Editing an antibody Fv against a Fido domain-containing protein

The target is a Fido domain-containing protein from Verrucomicrobiota, and the binder is an antibody Fv. All structures and binding effects described here were predicted in silico, and none was measured. Residues are numbered sequentially along each chain, with H: for the binder's heavy chain and L: for its light chain.

Target sequence: MNEPNWITKEECLAFHSMLIAHFGGSDGMRDEGKLDASLNRPKQQLYYEQATLLQLAATYASGIVKSHPFMDGNKRTGLMTCQLFLESNGYLFEASEEEAALQIIALADCRLSDEQLTQWLEANCSKK

Starting design, the first template: VH: QVQLVQSGAEVKKPGASVKVSCKASGYTKTIGPVSWVRQAPGQGIEWMGWIFPRMGMTNYAQKVQGRVTMTTDRSTSTAYMDLRSLRSDDTAVYYCARSDNNDGKIASLFIAMDVWGQGTTVTVSS VL: DVVMTQSPLSLPVTLGQPASISCRSSQSLLRSYGLTDHNWFQQRPGQSPRRLIYKASNKSSGVPDRFSGSGSGTDFTLKISRVEAEDVGFYYCMQGSVTSATFGGGTKVEIK

Folding the sequences together gives this model.
């Protein structure tokens, strides 16, 4: 079983800081425990459920987007974490930023499930 | 090992613009942030800003805000810094810097300055 | 924002002797989650800067063992245990976050 390159908490916090610096908003943490849980869920999925890298990426996005660990920027941070996890683990993310943003908005509004996000990632990412 | 090669020296008049390029070779597939700094003759190092290519995100130092535009071209692995409305106090050596992305891990993509370009001298004089 | 003050500005040294450079930040660099970091750079004559130390005390790859960094909060120190001729040049401290950076004014190291 190959160990993927996981997104660390330090990396996720760096993504969030960069997004806030560029787009604006509050850089504060709302709930650190929810961030910790969101970053651990993909590891539990791989270990207990034999999840695919695409499923793990979707879990990163869903965890951050739905649990709101940050004051602002949760959608963008969730999306960026998902994208960079895939790219650091041998995938190219090929959808436009607009298309990806629509998926994340639907995910946040509970109009898209984690499984549906995974299917969208399968259709819009290719192995490098 | 990642190497950064910058464009050649430029001589400009006040009010002109300059665009400095920074091409990465030996690059892995993941593109991280690129910082730009400058060093006036006999002076220290001044950070100008960074660009993160994934979303086109930028953050500029306040002193150059409004006069600088940083861009990337991922197809050629090249970053650009465009400084407009040049003044004599913009005379400096301009450097690009980034992490040495040897292992493809996200941690090595953060804003780090462990790989530097050779520098580009920009002279602004009448 | 953050001001990095180095001392001394000029440091004449004797080959084989120790040397020490100080850097003080105007604000504490202690932050949760490691988003702000202290670095040391060397710039030899005619060359680009080279990172020596990151996270206050970690040596970058290929940096000789004679270099060490220490400190936390507001006060940081770079030490050279035995100065060699190749150590001539300028040294800069830097406070770096993931979004911005601030350099100290530099210290010129030269052989007496």
């Amino acid at each position: 079983m190959n160990e993927p390159n996981w997104i660390t908490k330090e990396e996720c916090l760096a993504f969030h800081s960069m997004l806030i610096a560029h787009f604006g908003g509050s850089d504060g943490m709302r709930d650190e425990g929810k961030l910790d849980a969101s970053l651990n869920r993909p590891k539990q999925q791989l270990y207990y459920e034999q999840a695919t890298l695409l499923q793990l990426a979707a879990t990163y996005a869903s965890g951050i987007v739905k649990s709101h660990p940050f004051m602002d920027g949760n959608k963008r941070t969730g999306l960026m974490t998902c994208q960079l996890f895939l790219e650091s683990n041998g995938y190219l993310f090929e959808a436009s930023e607009e298309e990806a943003a629509l998926q994340i908005i639907a995910l946040a509004d509970c109009r898209l499930s984690d499984e549906q996000l995974t299917q969208w990632l399968e259709a819009n990412c290719s192995k490098k | 090992q990642v190497q950064l090669v910058q464009s050649g020296a430029e001589v400009k008049k006040p009010g002109a613009s300059v665009k400095v390029s920074c091409k990465a070779s030996g690059y892995t597939k993941t593109i991280g942030p690129v910082s730009w700094v400058r060093q006036a003759p006999g002076q220290g190092i001044e950070w100008m800003g960074w660009i993160f290519p994934r979303m086109g995100m930028t953050n500029y130092a306040q002193k150059v805000q409004g006069r600088v535009t940083m861009t990337t071209d991922r197809s050629t692995s090249t970053a650009y810094m465009d400084l407009r409305s040049l003044r004599s106090d913009d005379t400096a050596v301009y450097y690009c810097a980034r992490s040495d992305n040897n292992d493809g891990k996200i941690a090595s993509l953060f804003i780090a300055m462990d790989v530097w370009g050779q520098g580009t001298t920009v002279t602004v004089s009448s | 924002d953050v001001v990095m003050t180095q001392s001394p500005l000029s440091l004449p040294v004797t080959l084989g002797q120790p040397a020490s450079i100080s850097c003080r930040s105007s604000q504490s660099l202690l932050r949760s989650y490691g988003l702000t970091d202290h670095n040391w750079f060397q710039q030899r004559p005619g060359q680009s800067p080279r990172r020596l130390i990151y996270k206050a005390s970690n040596k970058s790859s290929g940096v000789p063992d004679r270099f060490s960094g220490s400190g936390s909060g507001t006060d940081f120190t770079l030490k050279i245990s035995r100065v060699e001729a190749e150590d001539v040049g300028f040294y800069y401290c830097m406070q770096g976050s993931v979004t911005s950076a601030t350099f100290g004014g530099g210290t010129k190291v030269e052989i007496k």

The first mutant carried three edits, H:K29Y in CDR-H1, H:F52L in CDR-H2 and L:V98I in CDR-L3. In the template, H:Lys29 only grazed target Lys128, H:Phe52 lay against target Met80 and Leu84, and L:Val98 touched target Ala14 and Met18. Together the edits were predicted to impair binding, so the template stayed as it was. The modelled pose shifted. H:Tyr29 had no lasting contact, H:Leu52 met target Met18 instead of Met80 and Leu84, and L:Ile98 kept both of its neighbors. The salt bridge from H:Arg54 to target Glu87 also disappeared, and losing that charge pairing may have contributed, though the three edits cannot be separated.

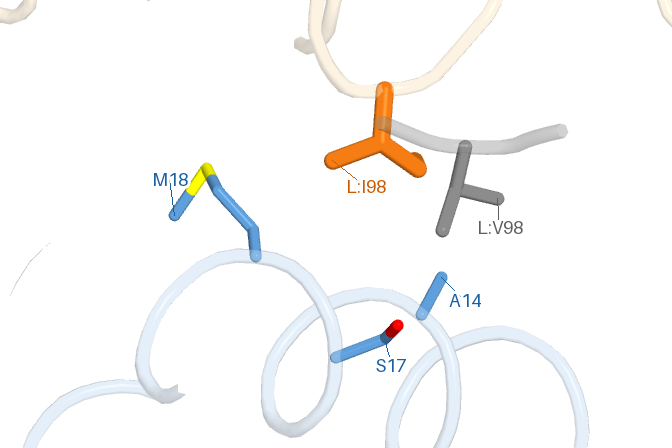
Close-up of L:V98I near target Ala14, Ser17 and Met18, with the old side chain in gray, the new one in orange and the target's residues in blue. Dashes in these pictures mark polar contacts in a single prediction; the text goes by what most predictions agree on, which may be fewer bonds.

The next mutant combined H:F52Y and H:G56E, both in CDR-H2, with L:V98R in CDR-L3. H:Phe52 touched target Met80 and Leu84, H:Gly56 came only marginally near target His22, and L:Val98 rested on target Ala14 and Met18. The predicted effect was strongly negative, and the template was kept. The model did not settle on a reliable placement for this mutant, so its new contacts cannot be read. One plausible factor is that L:Arg98 put a positive charge where a small hydrophobic side chain had faced Ala14 and Met18.

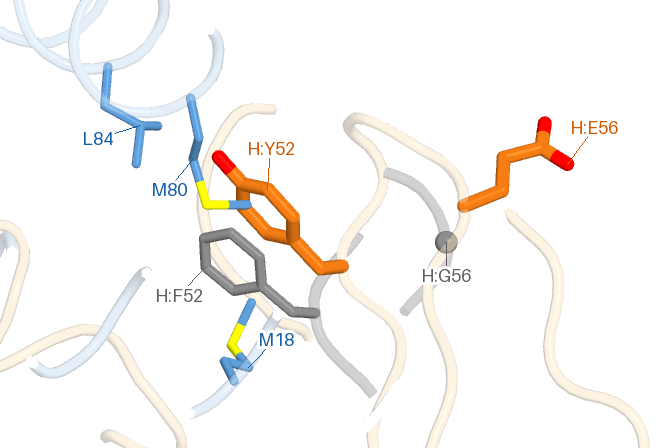
Close-up of H:F52Y and H:G56E, with target Met18, Met80 and Leu84 drawn.

Another mutant changed all three heavy-chain loops: H:P33L in CDR-H1, H:M57I in CDR-H2 and H:G104N in CDR-H3. H:Pro33 had slight contact with target Met18, and H:Gly104 had equally slight contact with target Asn5 and Ser88. H:Met57 reached target Met18, Leu19, His22, Phe23 and Met80. This combination was predicted to improve binding, and all three edits were carried into a new template. H:Leu33 now lay firmly against Met18, H:Ile57 kept Met18, His22 and Phe23 but gave up Leu19 and Met80, and H:Asn104 settled on Ser88. The fuller hydrophobic contact between H:Leu33 and Met18 is a likely contributor, although no edit was tested alone.

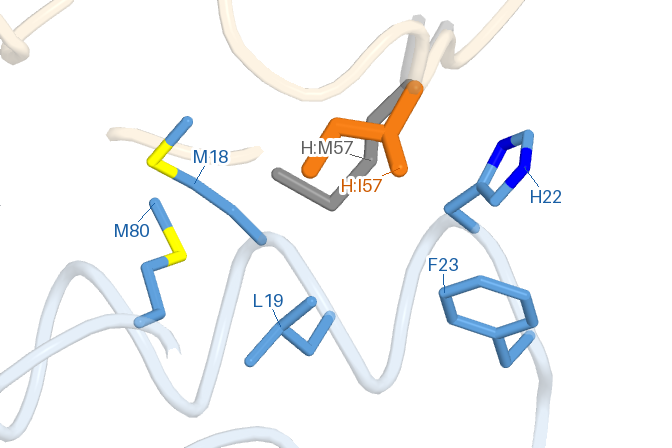
Close-up of H:M57I, with target Met18, Leu19, His22, Phe23 and Met80 drawn.

A single edit followed in CDR-H3, H:A107S. In the template, H:Ala107 touched target Glu11 only lightly. By the model, the change was tolerated, with binding about the same, and the template was left alone. The backbone of H:Ser107 formed a hydrogen bond to Glu11, while H:Asn59 lost its contact with target Ala21. Because the new bond came from the backbone, it says little about the serine side chain, and the gain and loss may simply have offset each other.

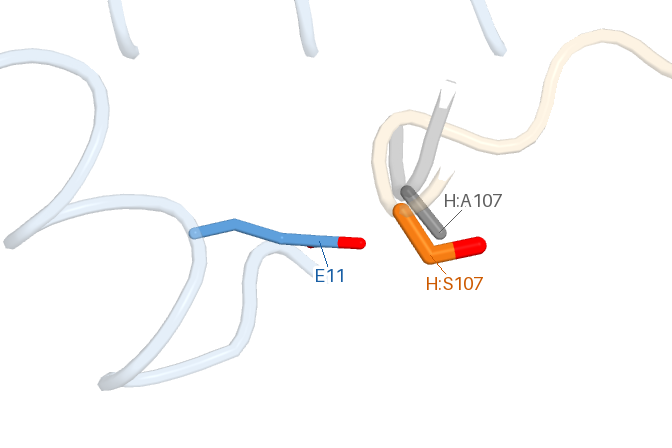
Close-up of H:A107S beside target Glu11.

Also tested alone was H:M55F, in CDR-H2. H:Met55 lay against target Met80, Gln83 and Leu84. The edit was predicted to be advantageous, and H:Phe55 entered the template. It touched the same three residues, while H:Arg54 gained a salt bridge to target Glu97 and H:Phe52 moved off Met80. Since nothing else was changed, the gain belongs to this edit. The flat aromatic ring probably suited the hydrophobic surface of Met80 and Leu84.

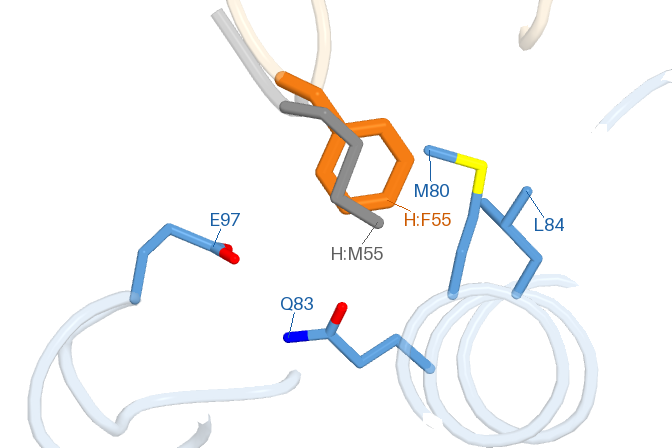
Close-up of H:M55F, with target Met80, Gln83, Leu84 and Glu97 drawn.

The next mutant joined H:F55Q in CDR-H2 with L:Y33V in CDR-L1 and L:T99L in CDR-L3. H:Phe55 covered target Met80, Gln83 and Leu84, L:Tyr33 touched target Leu13, and L:Thr99 touched target Ser17. This mutant was much less likely to bind, by the model, and none of its edits was kept. H:Gln55 held Met80 and hydrogen-bonded to Gln83 but lost Leu84. L:Val33 left Leu13 and only skimmed Ser17, while L:Leu99 stayed on Ser17. The salt bridge from H:Arg54 to Glu97 was lost as well. A polar side chain in place of H:Phe55 may have weakened the hydrophobic contact, but the edits came together.

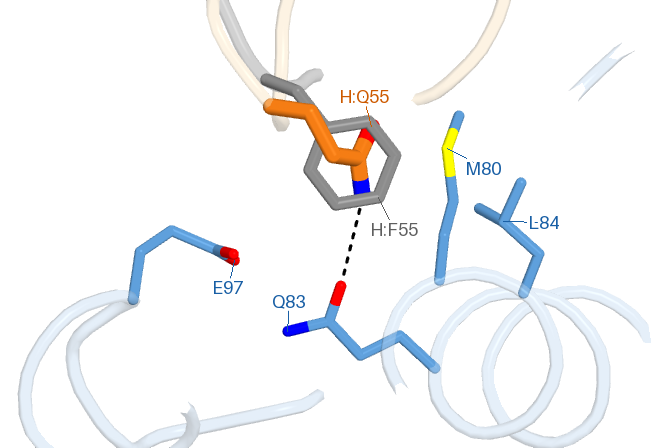
Close-up of H:F55Q, with target Met80, Gln83, Leu84 and Glu97 drawn.

Three hydrophobic residues were then edited at once: H:L33I in CDR-H1, H:I57V in CDR-H2 and L:L35G in CDR-L1. H:Leu33 met target Met18, H:Ile57 met Met18, His22 and Phe23, and L:Leu35 met target Leu13 and Ala14. The combination was predicted to be severely damaging, so the template did not change. H:Ile33 still touched Met18, but H:Val57 kept only His22, and L:Gly35 had no lasting contact. Valine and glycine are smaller than the residues they replaced, and the lost hydrophobic surface is a reasonable explanation for the group's result.

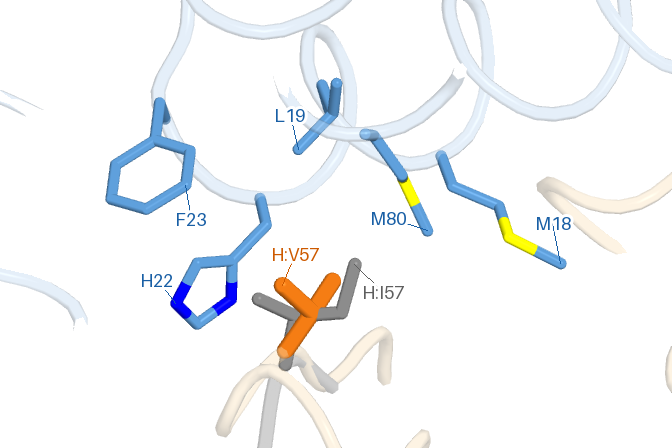
Close-up of H:I57V, with target Met18, Leu19, His22, Phe23 and Met80 drawn.

H:I31L, in CDR-H1, was tried by itself. H:Ile31 sat at the edge of the interface, with minor contact to target Leu84. The edit was predicted to be harmless, leaving binding about the same, and it was not carried forward. H:Leu31 had light contact with Leu84 and target Glu87. Leucine and isoleucine are similar in size and polarity, which fits the lack of change.

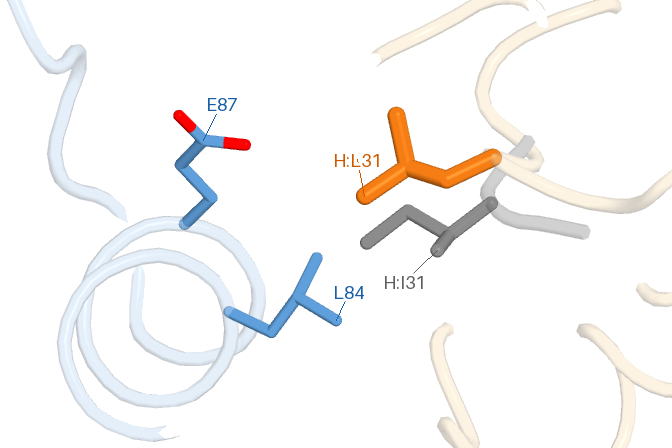
Close-up of H:I31L, with target Leu84 and Glu87 drawn.

Another mutant combined H:L33F in CDR-H1, H:F52Y in CDR-H2 and L:L35Y in CDR-L1. H:Leu33 touched target Met18, H:Phe52 touched Met18 and Leu84, and L:Leu35 touched Leu13 and Ala14. The predicted effect was negative, and large, so the edits were dropped. H:Phe33 stayed on Met18, H:Tyr52 exchanged Leu84 for Met80, and L:Tyr35 moved to target Glu10. These contacts do not explain so large a drop, nor do they show which edit mattered most.

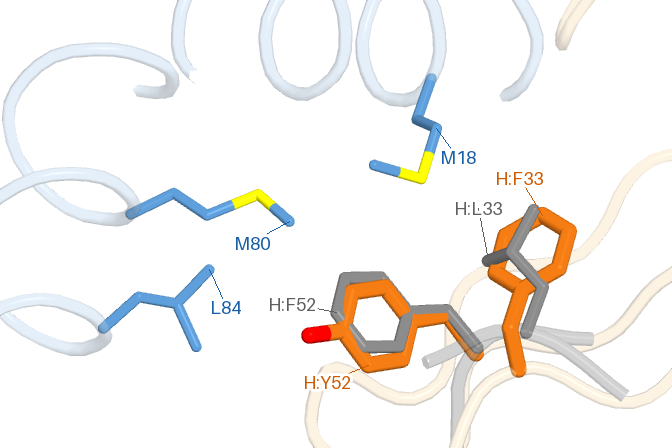
Close-up of H:F52Y and H:L33F, with target Met18, Met80 and Leu84 drawn.

H:R54T was a lone edit in CDR-H2. H:Arg54 lay against target Glu87 and formed salt bridges with both Glu87 and Glu97. Replacing it was predicted to be very harmful, and arginine stayed in the template. H:Thr54 had only faint contact with Gln83, Glu87 and Glu97. The likely reason is charge: threonine is neutral and cannot form salt bridges with the two glutamates.

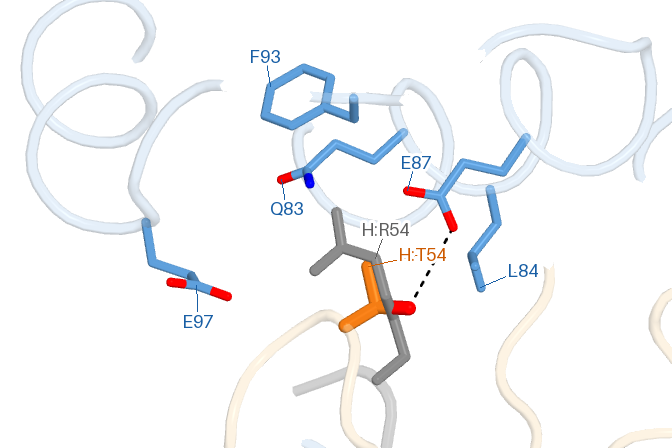
Close-up of H:R54T, with target Gln83, Leu84, Glu87, Phe93 and Glu97 drawn.

The same position was edited in H:R54V, this time with H:I106L in CDR-H3 and L:L35W in CDR-L1. H:Arg54 made the salt bridges just described, H:Ile106 touched target Glu11, Phe15, Leu84 and Ser88, and L:Leu35 touched Leu13 and Ala14. Binding was predicted to be greatly impaired, and the template stood. H:Val54 turned to Met80 and Gln83, H:Leu106 kept all its contacts except Ser88, and L:Trp35 moved to Glu10. Loss of the arginine's charge probably contributed, in line with H:R54T, but the other two edits may have added to the damage.

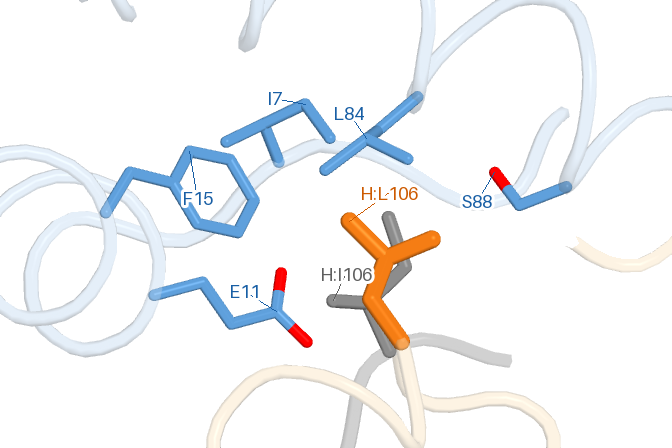
Close-up of H:I106L, with target Ile7, Glu11, Phe15, Leu84 and Ser88 drawn.

H:F52D was made alone in CDR-H2, where H:Phe52 touched target Met18 and Leu84. This mutant was far less likely to bind, by the model, and was set aside. H:Asp52 kept Met18 but lost Leu84, and both salt bridges of H:Arg54 vanished. A negative charge is poorly suited to the hydrophobic surroundings of Met18 and Leu84, which probably accounts for much of the loss.

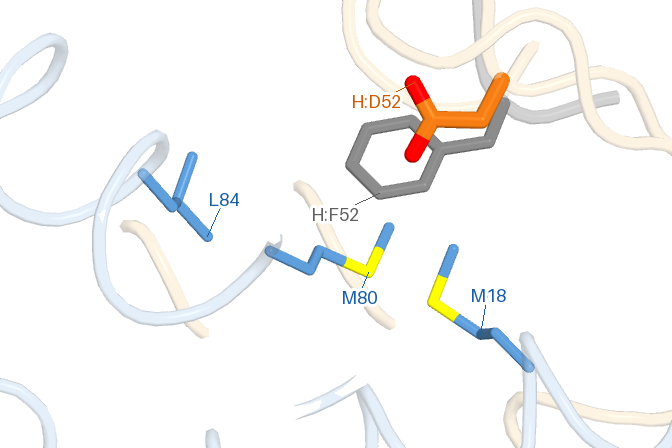
Close-up of H:F52D, with target Met18, Met80 and Leu84 drawn.

The next mutant brought together H:I31L in CDR-H1, H:F52W in CDR-H2 and H:I106P in CDR-H3. H:Ile31 had marginal contact with target Leu84, H:Phe52 touched Met18 and Leu84, and H:Ile106 touched Glu11, Phe15, Leu84 and Ser88. The trio was predicted to be helpful, and all three edits entered the template. H:Leu31 had no lasting contact. H:Trp52 spanned Phe15, Met18, Met80 and Leu84, and H:Pro106 met Ala14, Phe15 and Met18. H:Lys105 also gained a salt bridge to Glu11. The large aromatic surface of tryptophan is a likely contributor. H:I31L had made no difference alone, but the shares of the other two edits remain unresolved.

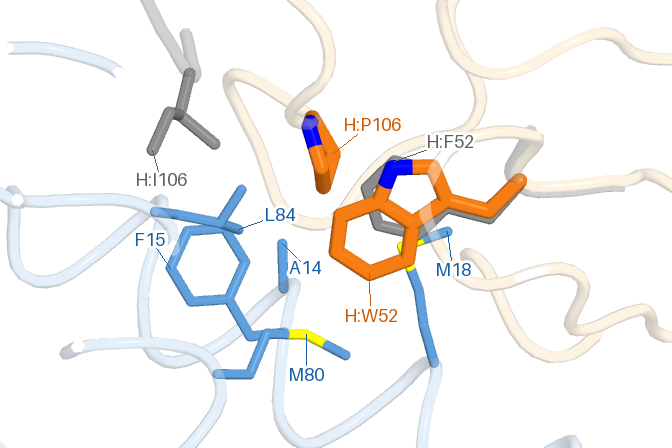
Close-up of H:I106P and H:F52W, with the old binder laid onto the new pose and target Ala14, Phe15, Met18, Met80 and Leu84 drawn.

A further mutant carried H:F55I and H:T58K in CDR-H2 and L:L35E in CDR-L1. H:Phe55 touched target Met80 and Leu84, the backbone of H:Thr58 hydrogen-bonded to His22, and L:Leu35 now rested on Glu10. The combination was predicted to be highly damaging and was rejected. The pose shifted, H:Ile55 and H:Lys58 kept only weak contacts, and L:Glu35 had none that lasted. The salt bridge from H:Lys105 to Glu11 was also lost. Repulsion between L:Glu35 and the like-charged Glu10 may have played a part.

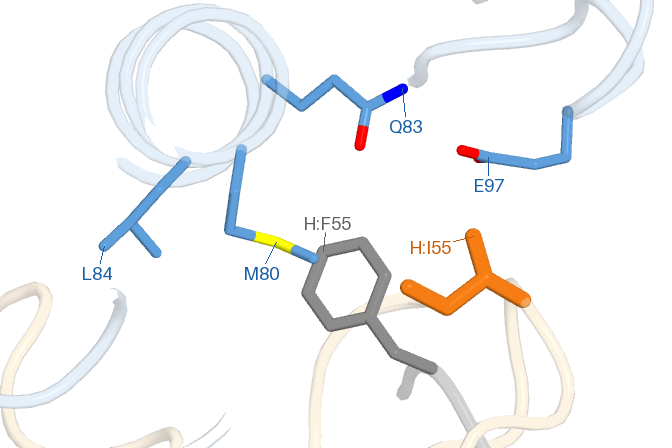
Close-up of H:F55I, with target Met80, Gln83, Leu84 and Glu97 drawn.

H:S108G and H:L109Q, both in CDR-H3, were then combined with L:K55I in CDR-L2. H:Ser108 touched target Glu10, H:Leu109 touched Leu13, and L:Lys55 formed a salt bridge with Glu10. The predicted effect was negative, so the template was retained. None of the three new residues held a lasting contact with the target. Loss of the positive charge at L:55 is one likely cause, but the edits cannot be told apart.

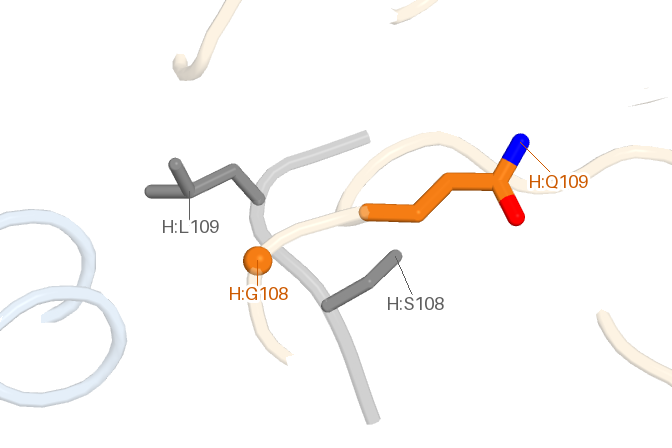
Close-up of H:L109Q and H:S108G, with the old binder laid onto the new pose and no target residue close enough to be drawn.

H:L109W was tested on its own in CDR-H3, where H:Leu109 touched target Leu13. It was predicted to impair binding, and leucine was kept. H:Trp109 had no lasting contact with the target. Tryptophan is much bulkier than leucine, and it may not have fitted in the same space.

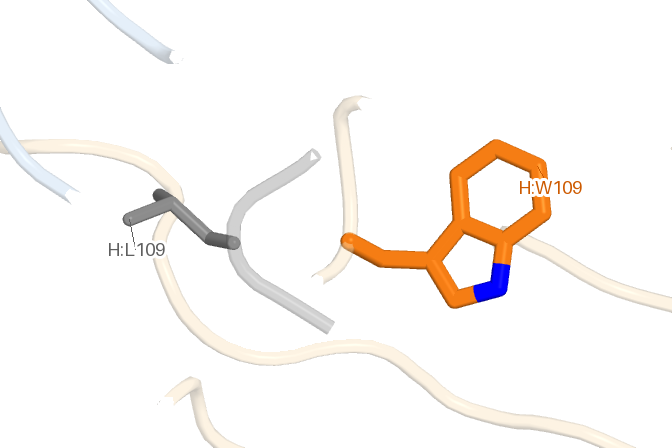
Close-up of H:L109W, with the old binder laid onto the new pose and no target residue close enough to be drawn.

The best design overall was therefore the mutant that added H:I31L, H:F52W and H:I106P to the earlier H:P33L, H:M55F, H:M57I and H:G104N. It was predicted to bind far better than the starting design.

Final design: VH: QVQLVQSGAEVKKPGASVKVSCKASGYTKTLGLVSWVRQAPGQGIEWMGWIWPRFGITNYAQKVQGRVTMTTDRSTSTAYMDLRSLRSDDTAVYYCARSDNNDNKPASLFIAMDVWGQGTTVTVSS VL: DVVMTQSPLSLPVTLGQPASISCRSSQSLLRSYGLTDHNWFQQRPGQSPRRLIYKASNKSSGVPDRFSGSGSGTDFTLKISRVEAEDVGFYYCMQGSVTSATFGGGTKVEIK

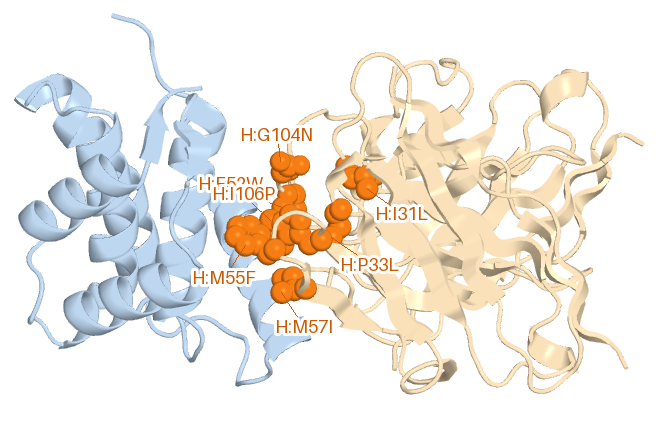
The whole final complex, with the target in pale blue, the binder in pale orange and the side chains that differ from the start as orange spheres.

The predictions favor a binder that covers the target's hydrophobic helix surface and pairs positive charges with the glutamates around it. At H:55, phenylalanine against Met80 and Leu84 has the clearest support, because it helped alone, while glutamine and isoleucine appeared only in losing combinations. At H:52, a broad aromatic side chain is favored: tryptophan came with a gain, aspartate was harmful alone, and leucine and tyrosine fared poorly in company. H:Leu33 and H:Ile57 suit the area around Met18, though they were never tested separately.

H:Arg54 should stay, since losing its charge near Glu87 and Glu97 was very costly. L:Lys55 opposite Glu10 and H:Lys105 opposite Glu11 appear to play similar roles, with less direct evidence. H:Leu109 is best left alone, because tryptophan there was harmful by itself. L:Leu35 is also worth keeping, as every mutant that replaced it did much worse, though always alongside other edits. H:Pro106 is favored only as part of its winning combination. H:31 and H:107 tolerated the single edits tried. What to avoid, above all, is a negative charge at H:52 or the loss of the positive one at H:54.